Designing a small helical binder for a DUF6265 protein

A surface that mixes greasy and charged side chains poses a chemical problem: a binder must cover nonpolar groups without leaving polar ones stranded away from water. The target here, a DUF6265 domain-containing protein from Novosphingobium, offers such a surface on its strands and loops. All structures and effects on binding described here are computed, and however reasonable they look, none has been measured.

Target sequence: MTKATFLALAGAILAPQAAHAGPAATLADLAWLQGTWEGEGVEGAPAVEAYSPPAGGQMVGHFRQLDKDGSVMFYELITIVEEGDSLAYRLKHFNADLTGWEDKDKIVSFPLTGRTATRFDFSGLAYERTAKDRMTATVVVNEGGKQETLVFRFRRKGR

Starting binder, 65 residues: MTLEEEEDELNKEFKKKMKKFQKESNEGSDDDPESQAFMALFARYFVYKYYKELRRLKREAKRRQ

Each trial makes substitutions in the working design, the best binder so far.

1. Problem: The starting design has no reliable pose, so its Phe38, in helix 2, has no known partners. What does F38N do?

Solution: It is predicted to be advantageous and enters the working design. Asn38 lies against the target's Val141 and Asn142 and hydrogen-bonds to the Asn142 backbone. A small amide probably suits this exposed backbone better than a ring that cannot make that bond.

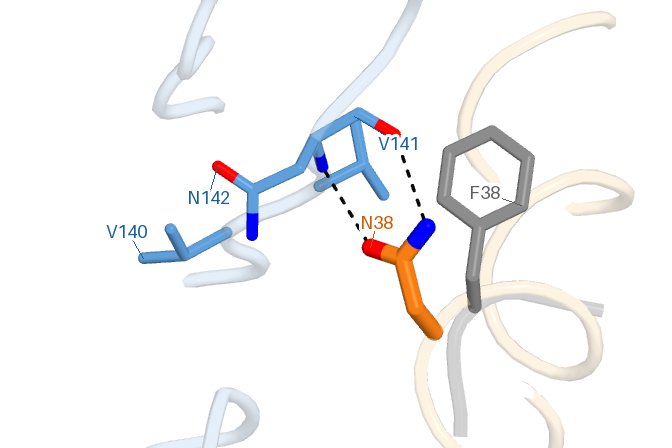
F38N beside target Val140, Val141 and Asn142, with the old side chain gray, the new one orange and target residues blue. These views use one predicted model apiece and draw its polar contacts as dashes; the description keeps to bonds found in a majority of the models.

2. Problem: In helix 1, Glu7 forms a salt bridge with the target's Lys68, and Phe21 rests on its Trp101. How does E7Q+F21D fare?

Solution: Predicted binding is greatly reduced, and the pair is discarded. No dependable pose remains. Losing the charge pair, putting a carboxylate against an indole ring, or both could be responsible.

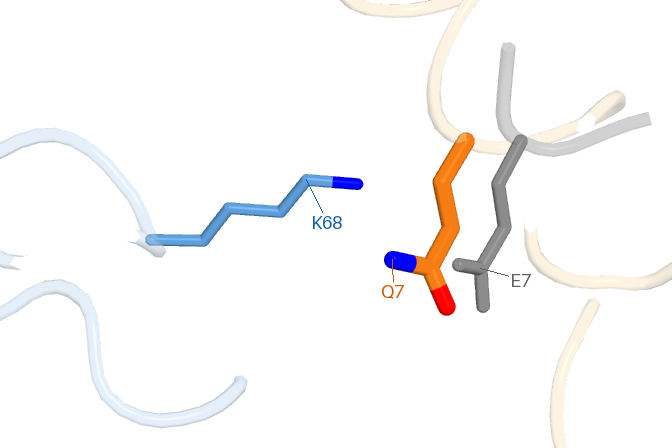
E7Q near target Lys68, with the variant laid onto the earlier pose.

3. Problem: In helix 2, Phe42 contacts the target's Val141 and Glu143, and Val47 its Gln65 and Phe74. What follows from F42V+V47W?

Solution: The pair is predicted to be tolerated but is not adopted. Val42 only grazes its partners, while Trp47 also reaches the target's Met73. Helix 1 gains polar contacts near one end and loses some at the other, so gains and losses may cancel.

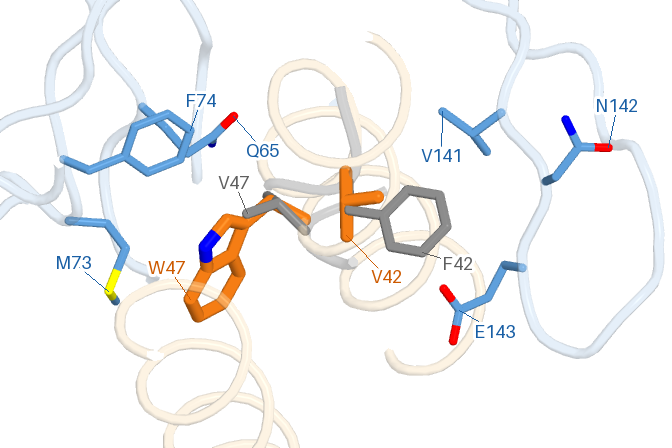
V47W and F42V with target Gln65, Met73, Phe74, Val141 and Glu143.

4. Problem: The binder's Phe14 lies on the target's Met73, and Ala37 on its Phe110. Does F14Y+A37M help?

Solution: It is inferior by the score and is dropped. The pose becomes uncertain. Both substitutions add bulk at nonpolar contacts, so crowding is possible, but neither is isolated.

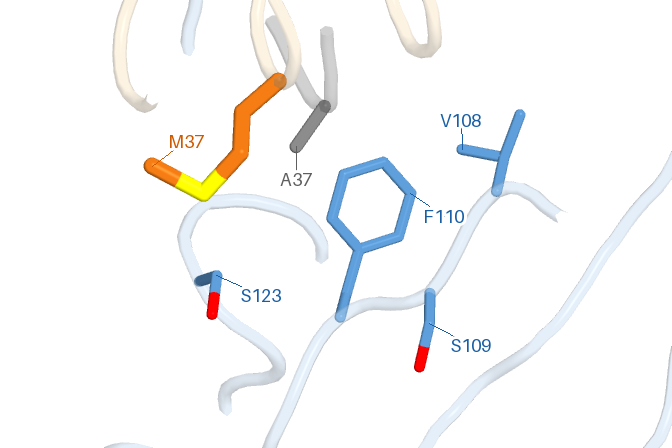
A37M near target Val108, Ser109, Phe110 and Ser123.

5. Problem: The binder's Ala43 sits against the target's Phe74 and Trp101. Its neighbor Arg44 forms salt bridges with target Glu49 and Glu76, touches Phe63 and hydrogen-bonds to Tyr89. What does A43F+R44Y do?

Solution: It is predicted to be severely damaging and is rejected. The binder can no longer be placed reliably. Tyrosine cannot balance two carboxylates, and phenylalanine may not fit where a methyl group did.

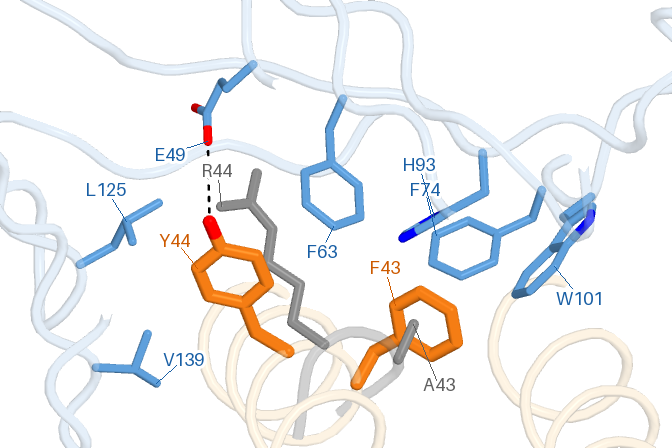
R44Y and A43F among target Glu49, Phe63, Phe74 and Trp101.

6. Problem: The binder's Leu41 nestles among the target's Phe110, Gly124, Leu125 and Val139. Leu54 brushes target Lys68, and Arg55 touches target Glu43. How does L41M+L54G+R55Y compare?

Solution: Predicted binding is reduced, so the working design stands. With no trustworthy pose, the cause is unclear. Methionine may fit the hydrophobic patch less well, and glycine tends to destabilize a helix.

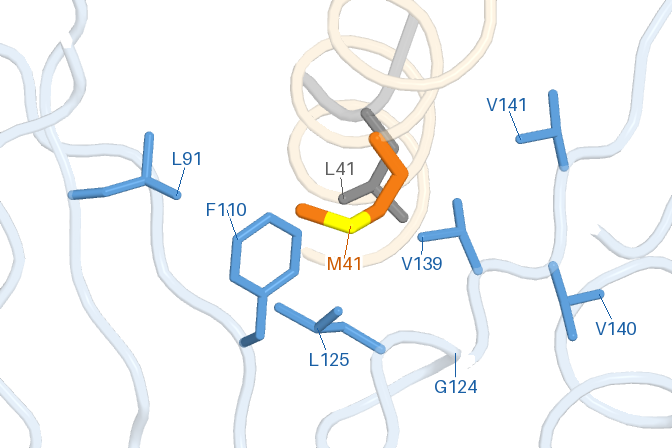
L41M with target Phe110, Gly124, Leu125 and Val139.

7. Problem: The binder's Ala37 contacts the target's Phe110, and Arg55 its Glu43. What is the effect of A37Q+R55K?

Solution: The pair is superior by the score and is carried forward. Gln37 keeps the Phe110 contact and adds hydrogen bonds to the target's Ser109 backbone and Ser123. Lys55 has no lasting partner, so the glutamine is the likelier contributor, though it is not tested alone.

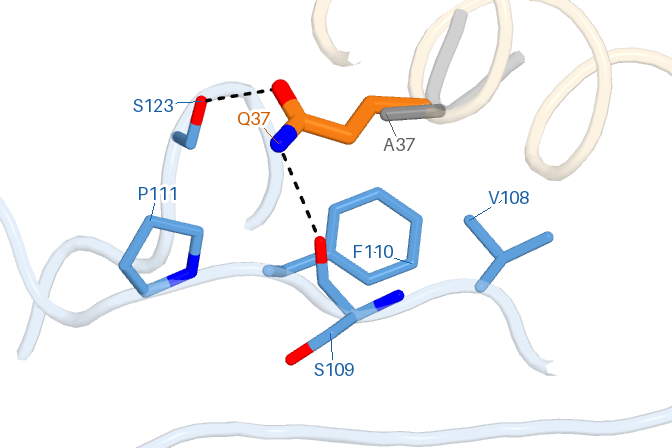
A37Q beside target Ser109, Phe110 and Ser123.

8. Problem: The binder's Gln22 touches the target's Trp101, and Gln37 makes the contacts just described. Tyr51 lies on target Val42, Ala45 and Lys68 and hydrogen-bonds to Asp67 and the Lys68 backbone. What happens with Q22L+Q37V+Y51Q?

Solution: Predicted binding falls sharply, and all three are abandoned. No clear pose survives. Valine cannot make the side-chain hydrogen bonds of Gln37, and position 51 loses a broad ring; either could matter.

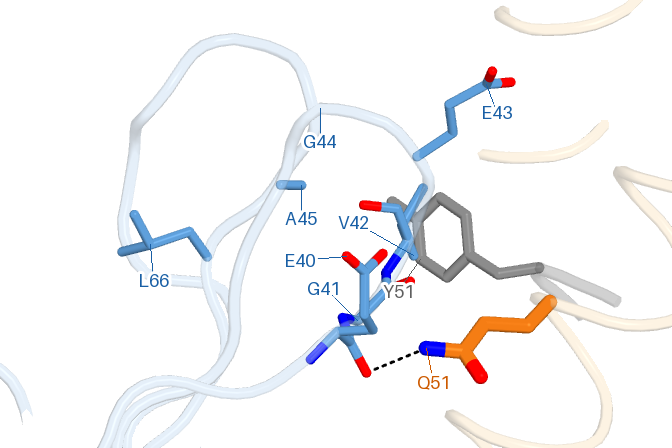
Y51Q near target Val42, Glu43, Ala45 and Leu66.

9. Problem: The binder's Lys15 pairs with the target's Asp67, and Ala43 meets its Phe74 and Trp101. How does K15Q+A43E fare?

Solution: It is far inferior by the score and is set aside. The placement is again unreliable. A salt bridge is forfeited, and a charge is put against aromatic rings. Both setbacks involving position 43 fit a need for a small side chain, without proving it.

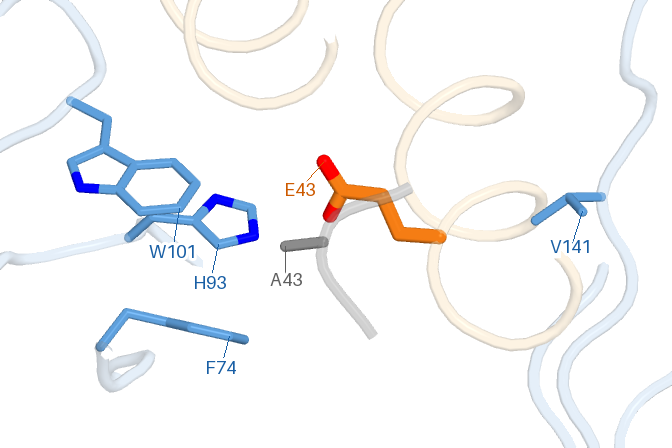
A43E near target Phe74, His93 and Trp101, with the variant laid onto the earlier pose.

10. Problem: The binder's Gln22 rests on the target's Trp101, Gly28 in the connecting loop skims target Lys106, and Lys52 has no regular partner. What does Q22K+G28I+K52E bring?

Solution: Predicted binding is improved, and all three are kept. Lys22 stays on Trp101 and hydrogen-bonds to target Asn95, as its long chain and polar tip allow. The Ile28 backbone bonds to Lys106, while Glu52 only grazes target Val42. The new bonds may outweigh a few contacts lost elsewhere.

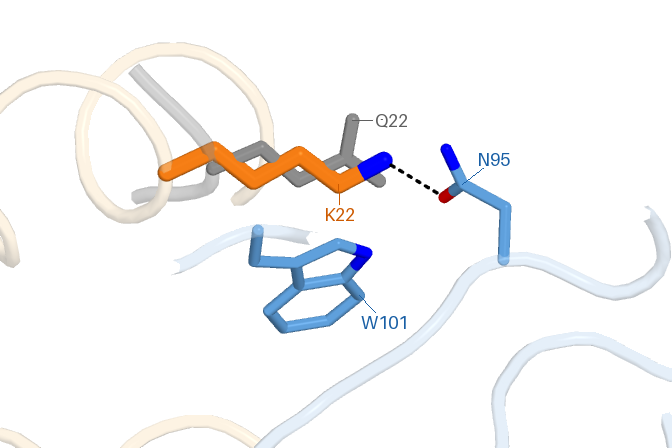
Q22K with target Asn95 and Trp101.

11. Problem: The binder's Leu41 contacts the target's Phe110, Gly124, Leu125 and Val139, and Phe42 its Val141 and Glu143. What comes of L41I+F42D?

Solution: The pair is predicted to be damaging and is not retained. Ile41 loses Gly124 and Leu125, Asp42 scarcely reaches Val141, and the binder's Asn38 loses its hold on target Asn142. Isoleucine's branching may spoil the fit, and Glu143 may repel the aspartate.

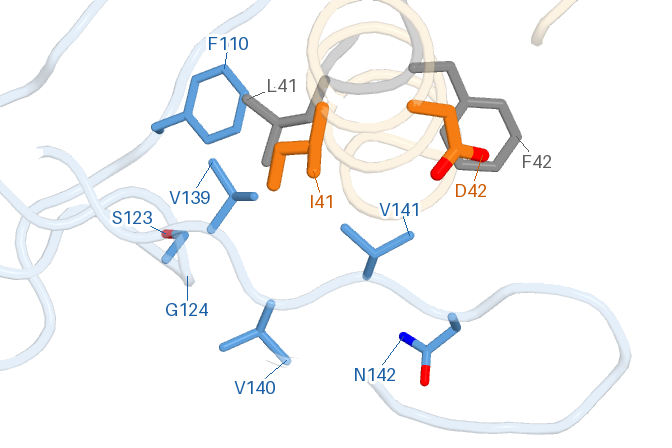
L41I and F42D with target Phe110, Gly124, Val139 and Val141.

12. Problem: The binder's Ser25 lightly touches the target's Lys106. Tyr51 covers target Val42 and Ala45 and hydrogen-bonds to Asp67 and Lys68. How does S25L+Y51F compare?

Solution: It is predicted to be advantageous and joins the working design. Leu25 packs against the target's Trp101 and Glu102, and Phe51 against its Val42, Ala45 and Met73. Added nonpolar contact may explain the gain, and the tyrosine hydroxyl appears dispensable.

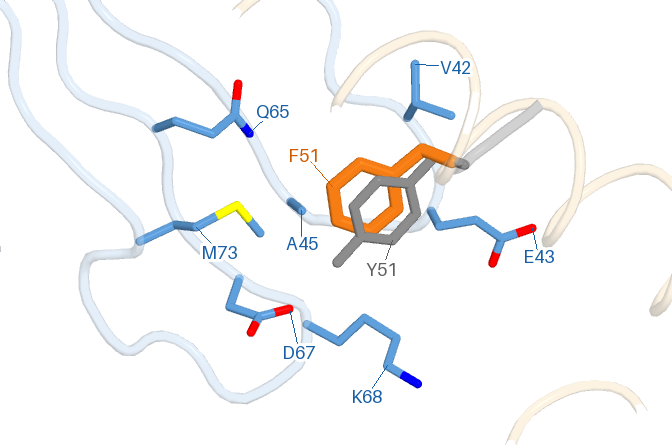
Y51F among target Val42, Ala45, Asp67, Lys68 and Met73.

13. Problem: The binder's Phe21 lies on the target's Trp101. Tyr45 spans target Val141, Glu143, Glu148 and Leu150, hydrogen-bonding to both glutamates. What does F21Y+Y45R do?

Solution: Predicted binding is essentially unchanged, and the working design stays. Tyr21 preserves the ring contact. Arg45 forms salt bridges with both glutamates but leaves Val141. Such exposed charge pairs may be worth no more than what they replace.

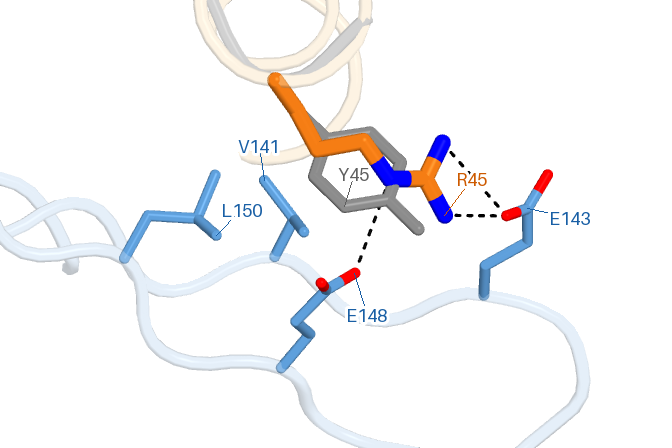
Y45R with target Val141, Glu143, Glu148 and Leu150.

14. Problem: The binder's Asn11 has no steady partner, and Phe42 contacts the target's Val141, Asn142 and Glu143. What results from N11D+F42M?

Solution: The variant is superior by the score and becomes the working design. Asp11 and the binder's Glu7 both form salt bridges with target Lys68, while Met42 retains Val141 and Glu143. Charge pairing is a plausible source of the gain, although methionine may contribute.

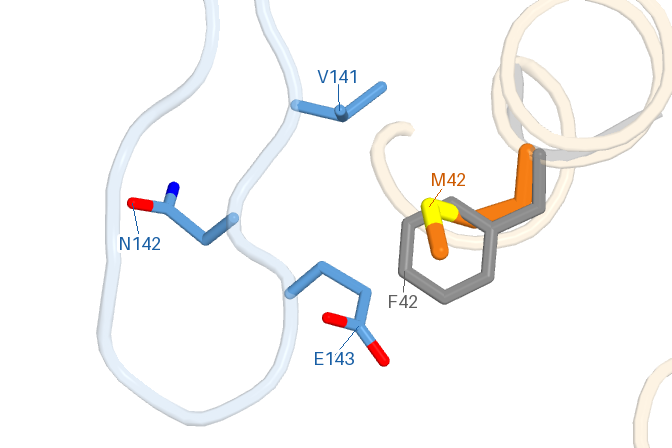
F42M beside target Val141, Asn142 and Glu143.

15. Problem: The binder's Tyr45 covers the target's Val141, Glu143, Glu148 and Leu150, and Tyr48 its Leu150 and Phe152. How does Y45V+Y48A fare?

Solution: It is predicted to be tolerated, with no gain, and is not carried forward. Val45 keeps Val141 and Leu150, and Ala48 keeps Phe152. Nearby binder residues pick up contacts with target Val141 and Met73, perhaps compensating for the missing rings.

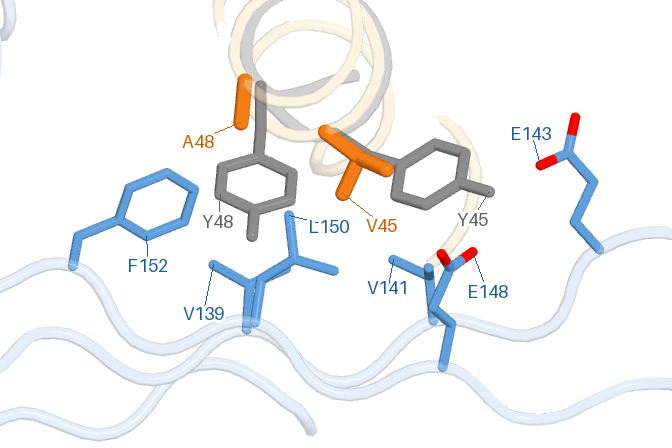
Y45V and Y48A with target Val141, Glu148, Leu150 and Phe152.

16. Problem: The binder's Phe14 packs against the target's Met73, and Lys58 pairs with its Glu43. What follows from F14D+K58A?

Solution: Predicted binding is much reduced, and the pair is rejected. Neither new residue holds a contact, and the binder's Glu7 loses its bridge to target Lys68. The lost hydrophobic contact, the lost charge pairs or both may account for it.

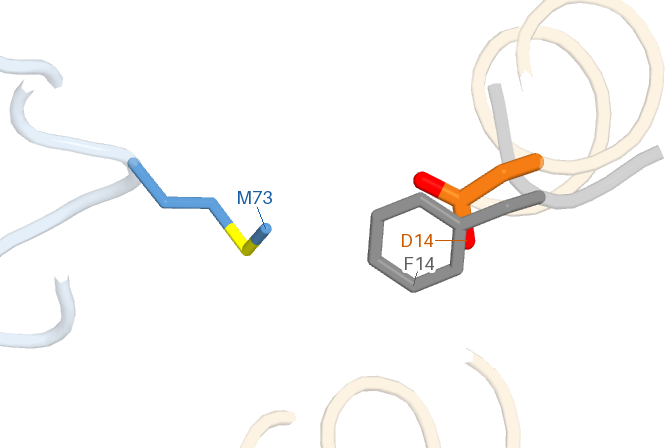
F14D near target Met73.

The best design is that of trial 14, carrying N11D+Q22K+S25L+G28I+A37Q+N38 in place of Phe38 (F38N), together with F42M+Y51F+K52E+R55K. It is far superior to the start by the score, and its modelled interface is confident.

Final sequence: MTLEEEEDELDKEFKKKMKKFKKELNEISDDDPESQQNMALMARYFVYKYFEELKRLKREAKRRQ

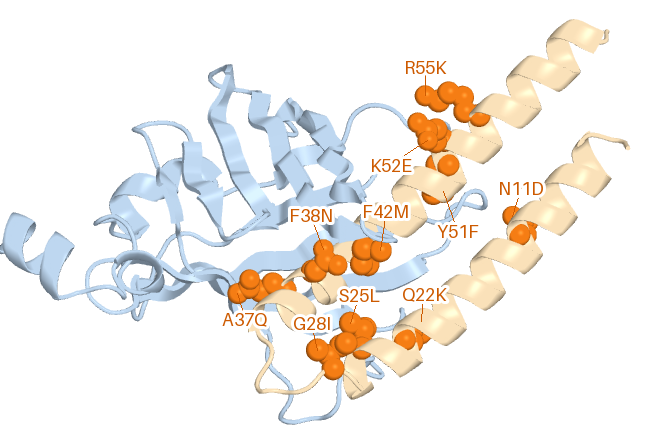
The whole final complex, with the target pale blue, the binder pale orange and side chains that differ from the start as orange spheres.

What does this target want? In helix 2, the predictions favor leucine at 41 on the target's Phe110 patch, alanine at 43 against its Phe74 and Trp101, and arginine at 44 between its Glu49 and Glu76. They also favor amides at 37 and 38 that bond to target backbone, and a ring at 51. In helix 1, they favor Phe14 on target Met73, and Phe21, Lys22 and Leu25 around target Trp101. Acids at 7 and 11 complement the target's Lys68, and Lys58 its Glu43.

Positions 45, 47 and 48 appear flexible, and 42 accepts several nonpolar side chains. The predictions argue against acids at the packing positions 14, 21, 42 and 43, against bulk at 43, and against replacing Leu41 or Arg44. Only F38N is tested alone, so the other preferences are inferred from combinations.